Target, a DksA C4-type domain-containing protein from Actinomycetota: MDDPFDHIRARFSRLYEPYISIGKGWYPLLLELDAELTTIDPDLRYAQIKEKWGELRVYTTSDIDVVRAAIHRAEAKSRITCESCGAAGSMCKRGSWYRTLCESCAAESNYVPHQAR

Starting binder, a 117-residue nanobody (VHH): QVQLVESGGGLVQAGDSLRLSCAASGRTSSIRVVGWFRQAPGKERERVASILWNGDFSDYADSVKGRFTISRDNAKRTLYLQMNTLKPEDTAVYYCAAVGPGEEIYWGQGTQVTVSS

Folding the sequences together gives this model.
């Protein structure tokens, strides 16, 4: 747990493990989202934060439209941000696994562009 | 201000199914998250499953994933745990829990589930 998310983990509902599973390239996306959500709904609690199919996924106790919109914007940014390093990225695959990665991070981990050619 | 009453526990054989119910009463409109916990003799109480009260996102402990299903019926203010393919290691007292906006937690009194080999 050597990530900058102690304050985010403290915002998890007590009925969920404070599971956060994303690469360092998305750390700024999550930190910016959390700051925005704190302003919008300070009573919001997290249920889960993870990468799924190459995209950021954030689940919370709040269902108001402004919160949903903020989460959707962060998820959209994640689809074009390398999960490993934070540079501009795109969808890549390795077998049945999907990640959003820049070209160099994809090459280092044997991912290839999805939909290339 | 929230009362929770579990039912449906009992003695079953390995491989059997069992369905637990948890009836909620009182100020149930304040509930944000609900879940099931269990405690085996000599062990700490552990999270089994959780679900957002106003959403469909559920999460499970690894030991029960694929075998147990949490669900709720908001009209009846009832939480369920469907337990399939029961194993002796599932033997425990099962507790229903509910959490409100301030993270105040309400516990049921528990129902015993015993799975014989």
């Amino acid at each position: 747990m050597d990530d900058p998310f102690d304050h985010i983990r403290a915002r998890f509902s007590r009925l969920y493990e404070p599971y956060i599973s994303i690469g360092k390239g998305w750390y700024p996306l999550l930190l910016e989202l959390d700051a925005e959500l704190t302003t919008i709904d300070p009573d919001l609690r997290y249920a889960q934060i993870k990468e799924k199919w190459g995209e950021l996924r954030v689940y919370t106790t709040s269902d108001i439209d402004v919160v949903r919109a903020a989460i959707h914007r962060a998820e959209a940014k994640s689809r074009i941000t390398c999960e490993s390093c934070g540079a501009a990225g795109s969808m890549c695959k390795r077998g049945s696994w999907y990640r959003t990665l820049c070209e160099s991070c994809a090459a280092e981990s044997n991912y290839v562009p999805h939909q290339a050619r | 201000q929230v009362q929770l009453v579990e039912s449906g526990g009992g003695l079953v054989q390995a491989g059997d199914s069992l369905r637990l119910s948890c009836a909620a009463s009182g100020r149930t409109s304040s509930i944000r998250v609900v879940g099931w916990f269990r405690q085996a003799p000599g062990k700490e109480r552990e999270r089994v499953a959780s679900i957002l009260w106003n959403g469909d996102f559920s999460d499970y402990a690894d030991s029960v994933k694929g075998r147990f299903t949490i669900s709720r019926d908001n009209a009846k203010r009832t939480l369920y745990l469907q337990m399939n393919t029961l194993k002796p290691e599932d033997t425990a007292v099962y507790y229903c829990a509910a959490v409100g906006p301030g993270e105040e937690i309400y516990w049921g009194q528990g129902t015993q589930v015993t799975v014989s080999s």

The site comprised a target loop running from S13 to E17, strand residues including A47, Q48, Y59 and T60, and further loop residues such as D41, D43, R45 and T61 to D63. At the start, the binder's CDR2 lay along target Y16, its CDR3 met R14, and side chains from all three CDRs and the framework surrounded L15. Numbering is sequential along each chain and follows no antibody scheme.

All structures and outcomes here were computed, and none was measured. Each candidate was made from the best design so far, called the reference, and compared with it.

## Candidate 1: V33Y/L52F/V99W

Against the starting reference, V33Y/L52F/V99W was predicted to lose heavily on binding. V33 in CDR1 had rested on target L15 and Y16, L52 in CDR2 on Y16, T60 and T61, and V99 in CDR3 on R14 and L15. No reliable complex emerged with aromatic rings at all three positions, perhaps because they overfilled the space around the target loop.

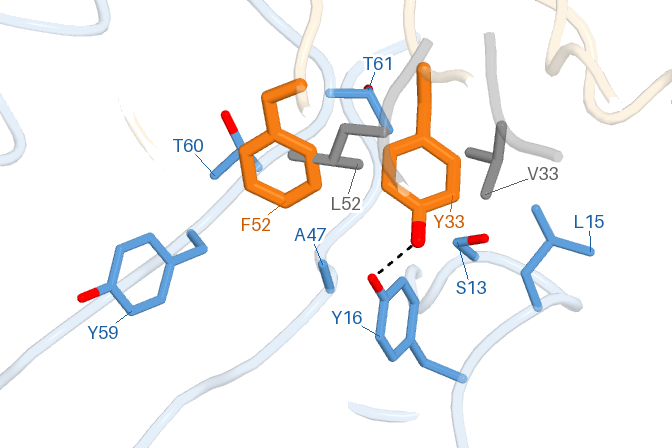
Binder mutations L52F and V33Y near target L15, Y16, T60 and T61, with old side chains gray, new ones orange and target residues blue. Throughout, dashed lines are the polar contacts of just the one model drawn; the description keeps to bonds found in a majority of the models.

## Candidate 2: V33I/P101T/E103L

The predicted effect of V33I/P101T/E103L was a large decrease in binding. Isoleucine added bulk beside target L15 and Y16, while P101 in CDR3 had no stable contact to lose. E103 had hydrogen-bonded to target R14 and lain against R45, a basic setting ill suited to leucine. The new binding mode was too uncertain to apportion blame.

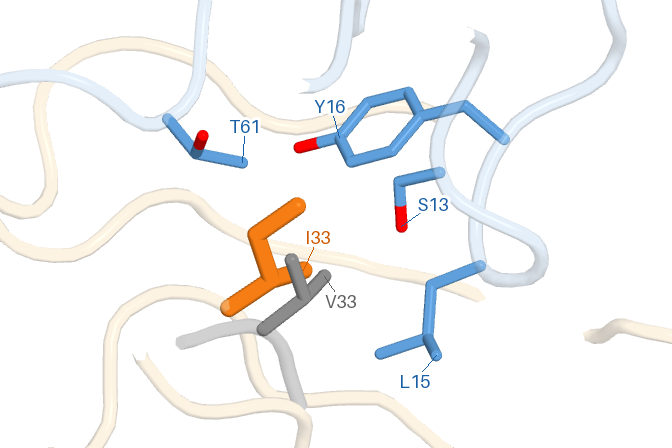
Binder mutation V33I with target S13, L15, Y16 and T61.

## Candidate 3: F57Q/S58I/A97D

The binder bearing F57Q/S58I/A97D was modelled as engaging the target far less tightly than the reference. F57 in CDR2 had covered target Y16, A47, Q48 and Y59, its neighbor S58 had only grazed Y16, and A97 in CDR3 had met L15. No trustworthy pose was found. Removing the ring and placing a charge beside a leucine could each have been costly.

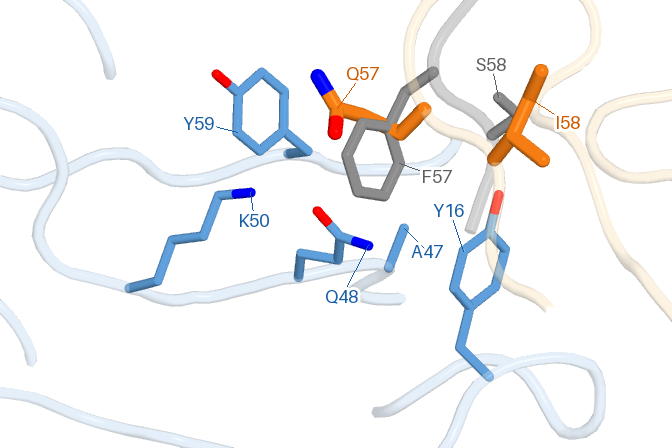
Binder mutations F57Q and S58I with target Y16, A47, Q48 and Y59.

## Candidate 4: P101R

Following P101R, the binder was predicted to bind more strongly. The proline in CDR3 had made no lasting contact, whereas arginine formed salt bridges with target D41 and D43. Binder N54 also gained a hydrogen bond to the backbone of target T60. The long, positive side chain probably helped by reaching an unused acidic patch, and this candidate became the reference.

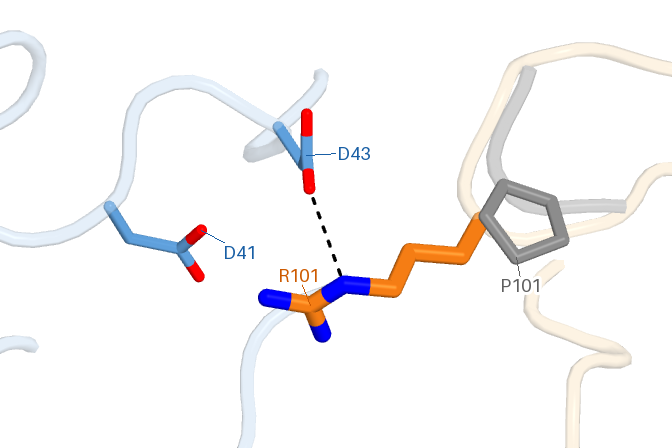
Binder mutation P101R with target D41 and D43.

## Candidate 5: V33L/S50W/F57Y

V33L/S50W/F57Y worsened predicted binding sharply. L33 kept the valine's contacts, but W50 in CDR2 lost the serine's hydrogen bond to the backbone of target L15. Y57 hydrogen-bonded to target Q48, yet the main-chain bonds from binder residues 51, 52 and 57 to Y16 all disappeared. The added bulk may have pushed CDR2 away from Y16, and new polar contacts elsewhere did not compensate.

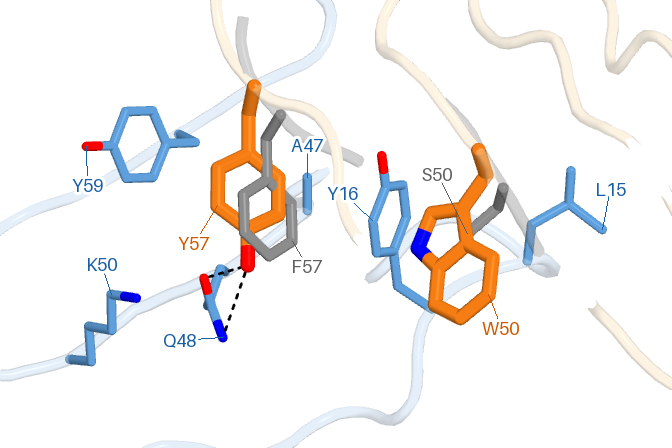
Binder mutations F57Y and S50W with target L15, Y16, Q48 and Y59.

## Candidate 6: V33D/G35E

Compared with the reference, V33D/G35E was expected to lose by a wide margin. Both positions lay in CDR1, where V33 had touched target L15 and Y16 and G35 had just reached L15. The complex could not be modelled with confidence. Carboxylates are costly to strip of water, and a leucine would have offered them nothing in return.

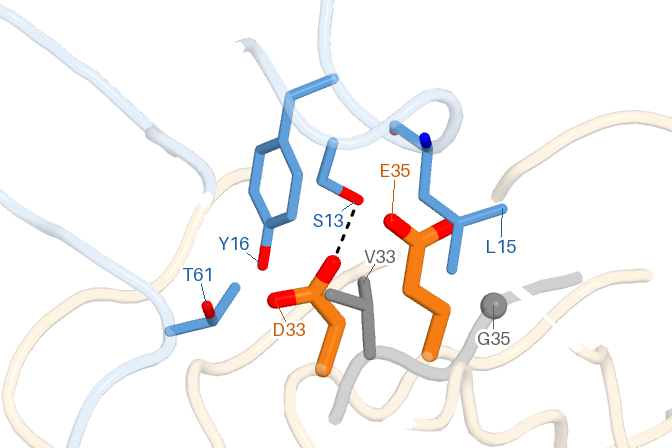
Binder mutations V33D and G35E with target L15 and Y16.

## Candidate 7: N54F/G102R

For N54F/G102R, the computed change in binding was an increase. In CDR2, F54 traded the asparagine's hydrogen bond to target T60 for packing against D63. In CDR3, R102 formed a salt bridge with target D43 where glycine had made no regular contact, although binder E103 lost its bridge to R45. Neither mutation could be credited alone, and both passed into the new reference.

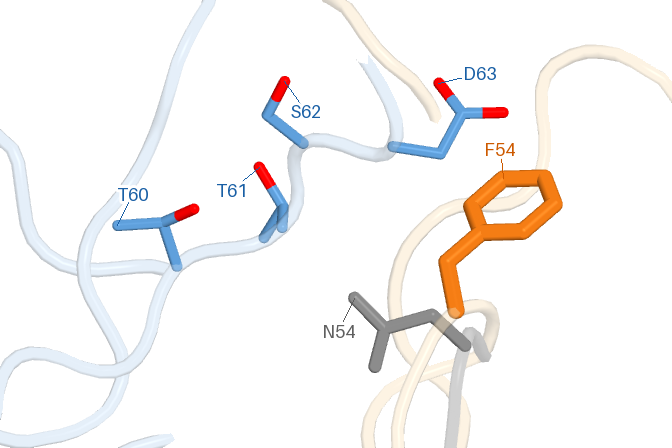
Binder mutation N54F with target T60, T61, S62 and D63.

## Candidate 8: L52A

The binder carrying L52A was predicted to hold the target much less tightly than the reference. Leucine had filled the space among target Y16, A47, T60 and T61. Alanine kept the main-chain hydrogen bond to Y16 but none of that packing, and binder F57 lost touch with Q48. This single mutation suggested that the leucine's nonpolar bulk was central to the interface.

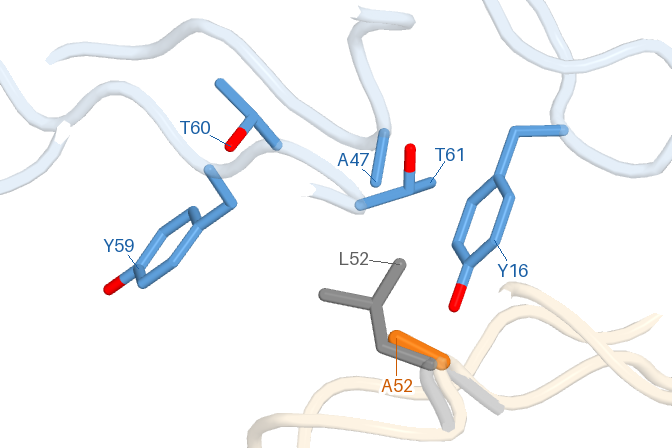
Binder mutation L52A with target Y16, A47, T60 and T61.

## Candidate 9: V33A/V34L/I105L

After V33A/V34L/I105L, modelled binding was stronger, and the candidate became the reference. A33 only brushed target S13, L15 and Y16, L34 stayed marginal to L15, and L105 in CDR3 lay on R14 as isoleucine had. Binder E103 gained a hydrogen bond to target S13, while V99 left R14. A smaller residue 33 may have let the target loop settle, but the contacts gave no clear explanation.

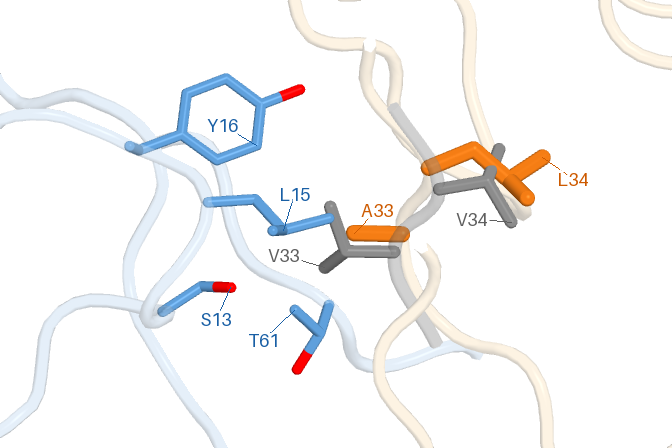
Binder mutations V33A and V34L with target S13, L15 and Y16.

## Candidate 10: R32K/D59W

R32K/D59W reduced the expected strength of binding. K32 in CDR1 still met target T61, and W59 in CDR2 lay against Y16 as the aspartate had. The binder's R47 even gained contacts with target R14, Y16 and E17, including a salt bridge to the last. The contacts did not account for the loss.

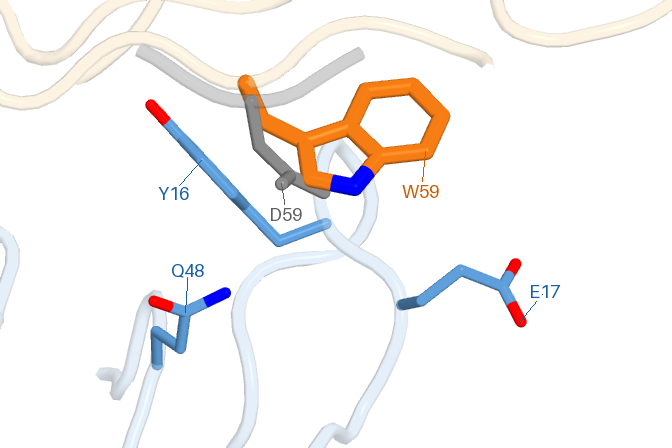
Binder mutation D59W with target Y16, E17 and Q48.

## Candidate 11: A33G/S50T

Against the reference, A33G/S50T likely lost on binding, according to the prediction. G33 retained only a faint contact with target L15. T50 hydrogen-bonded to Y16 in place of the L15 backbone, and binder I51, L52 and F57 all lost their main-chain bonds to Y16. Even one extra methyl group at position 50 may have disturbed this network, though the glycine could also have contributed.

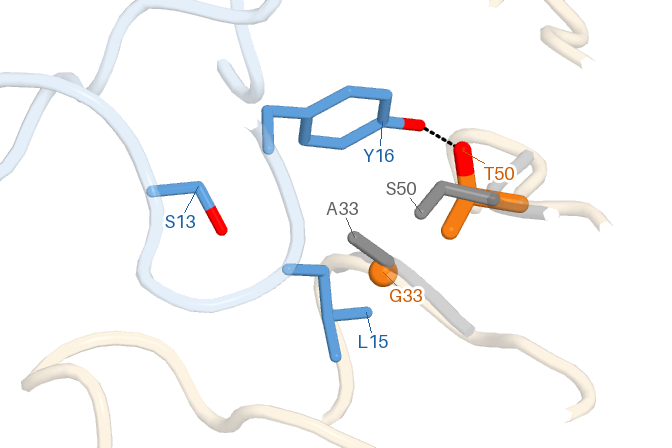
Binder mutations S50T and A33G with target S13, L15 and Y16.

## Candidate 12: F57L/V99F/E103Q

The modelled effect of F57L/V99F/E103Q was a decrease in binding. L57 kept all the partners of the phenylalanine, and F99 reached beyond target L15 to S13, R45 and T61. Q103 gave up hydrogen bonds to target S13 and the R14 backbone while making others to D43 and R45. Losing a negative charge near two arginines, or the broad ring at 57, may have outweighed the added packing.

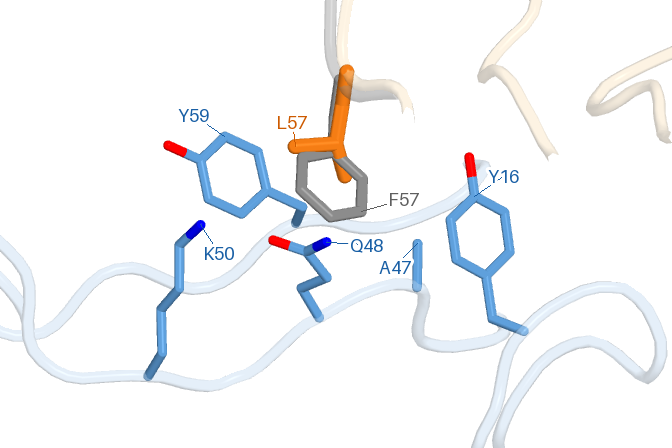
Binder mutation F57L with target Y16, A47, Q48 and Y59.

## Candidate 13: R32Y/D59E/L105I

With R32Y/D59E/L105I, the binder was computed to engage the target far less tightly than the reference. Y32 spread from target T61 onto S13 and R45, while E59 and I105 stayed on Y16 and R14, respectively. Binder E103 lost S13 but regained its salt bridge to R45, and L52 lost T60. The tyrosine may have displaced E103, although these shifts hardly explained so large a drop.

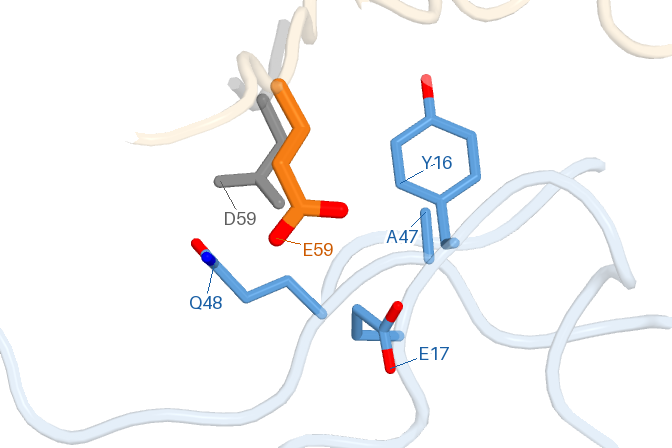
Binder mutation D59E with target Y16, E17, A47 and Q48.

## Candidate 14: L34A/F54N/A98R

Following L34A/F54N/A98R, predicted binding grew stronger. The restored N54 exchanged packing on target D63 for hydrogen bonds to the backbone of T60 and S62, and binder L52 gained contact with target Y59. A34 and the CDR3 residue R98 remained at the fringe of L15, like their predecessors. The hydrogen bonds were a plausible but untested cause, and all three mutations entered the reference.

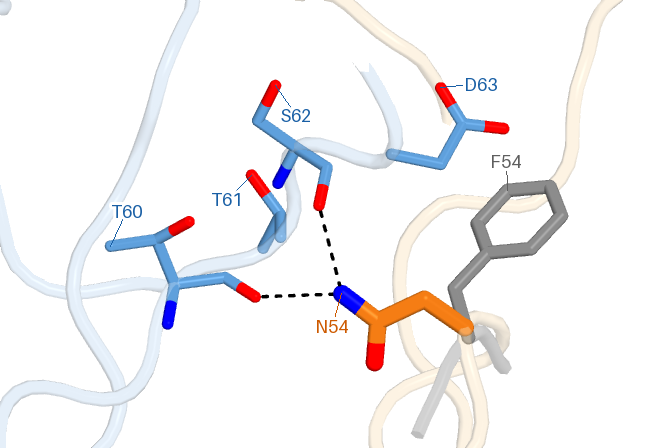
Binder mutation F54N with target T60, T61, S62 and D63.

## Candidate 15: G35R/F57W/V99F

G35R/F57W/V99F greatly weakened modelled binding. Binder G35 and V99 had bordered target L15, and F57 had lain across Y16, A47, Q48 and Y59. All three side chains grew, and no dependable pose resulted. F99 had been accommodated in candidate 12, so suspicion fell more on the arginine beside L15 or on the tryptophan.

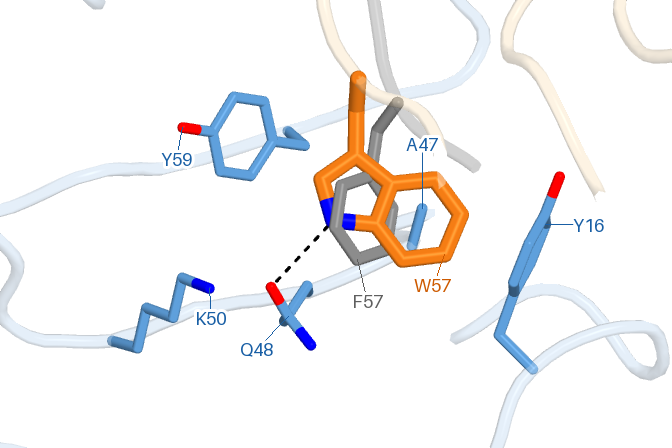
Binder mutation F57W with target Y16, A47, Q48 and Y59.

## Candidate 16: D56W

Relative to the reference, D56W was predicted to lose on binding. The CDR2 aspartate had only skimmed target Y59, whereas tryptophan lay against R68. That new contact brought no net benefit, possibly because a negative charge suited the neighborhood of an arginine better than a large ring did.

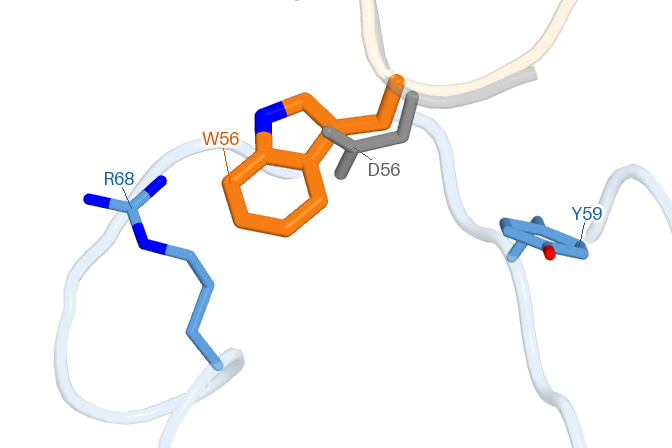
Binder mutation D56W with target Y59 and R68.

## Candidate 17: N54F/G100A/R101K

For N54F/G100A/R101K, the expected change in binding was a decrease. F54 again replaced hydrogen bonds to the target backbone with packing on D63, and binder L52 lost target Y59. A100 in CDR3 made no consistent contact, like the glycine, and K101 preserved the salt bridge to D43. Together with candidate 14, this hinted that asparagine suited position 54 and that candidate 7 had gained through its arginine.

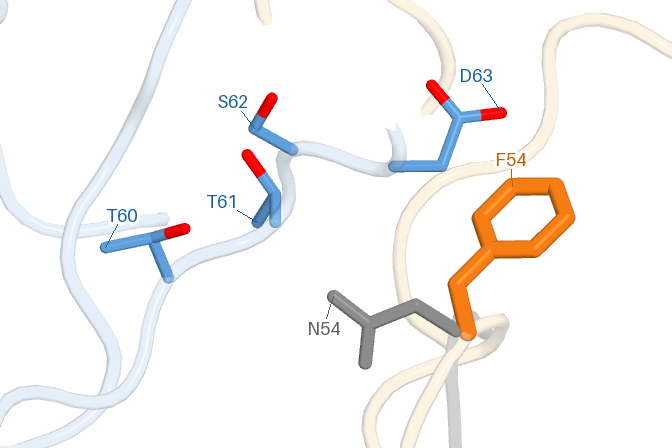
Binder mutation N54F with target T60, T61, S62 and D63.

## Candidate 18: G35P/S50T/R101F

The binder bearing G35P/S50T/R101F was predicted to engage the target much less tightly than the reference. P35 pressed on target L15, T50 lost the serine's hydrogen bonds to L15 and Y16, and F101 touched D43 but could form no salt bridge. As with the earlier replacements of S50, binder I51 and L52 lost their main-chain bonds to Y16. Damage in both regions probably added up.

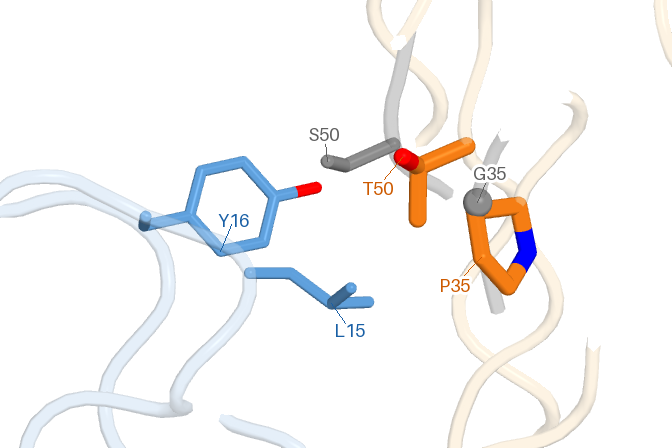
Binder mutations S50T and G35P with target L15 and Y16.

## What the predictions favored

The best design was candidate 14: QVQLVESGGGLVQAGDSLRLSCAASGRTSSIRAAGWFRQAPGKERERVASILWNGDFSDYADSVKGRFTISRDNAKRTLYLQMNTLKPEDTAVYYCARVGRREELYWGQGTQVTVSS

It differed from the start by V33A/V34A/A98R/P101R/G102R/I105L. Its predicted binding was far better, and its interface was modelled with confidence.

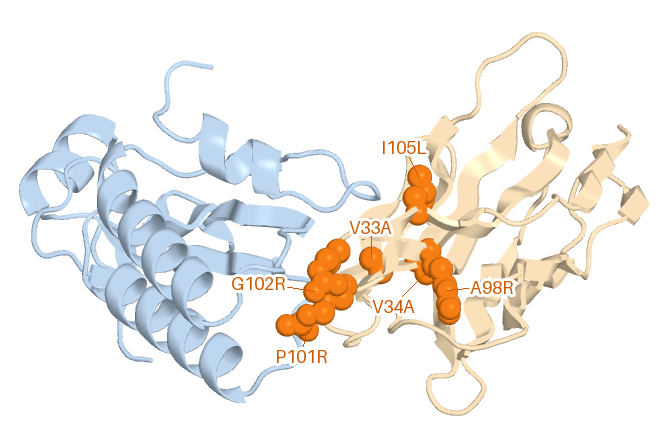
The whole final complex, with the target pale blue, the binder pale orange and side chains that differ from the start as orange spheres.

The predictions favored a binder that held target Y16 through the main chain of residues 50, 51, 52 and 57. Serine suited position 50, where every larger replacement coincided with broken hydrogen bonds. Position 52 needed the nonpolar bulk of leucine, and no candidate that replaced F57 improved. Asparagine at 54 added bonds to the backbone of target T60 and S62.

Around target L15, the models favored nonpolar contact from binder F37 and V99, with alanine at 33 and glycine at 35. Larger or charged residues at 33 and 35 appeared only in heavy losses, though always alongside other mutations.

In CDR3, the clearest predicted gain came from a positive residue at 101 facing target D43. R102 was retained but had no steady contact in the final model. E103 supplied hydrogen bonds to target S13 and R14, and L105 lay against R14. Overall, the predictions favored a close fit and complementary charge, and argued against crowding L15, hollowing out position 52 or adding large rings merely to gain contact.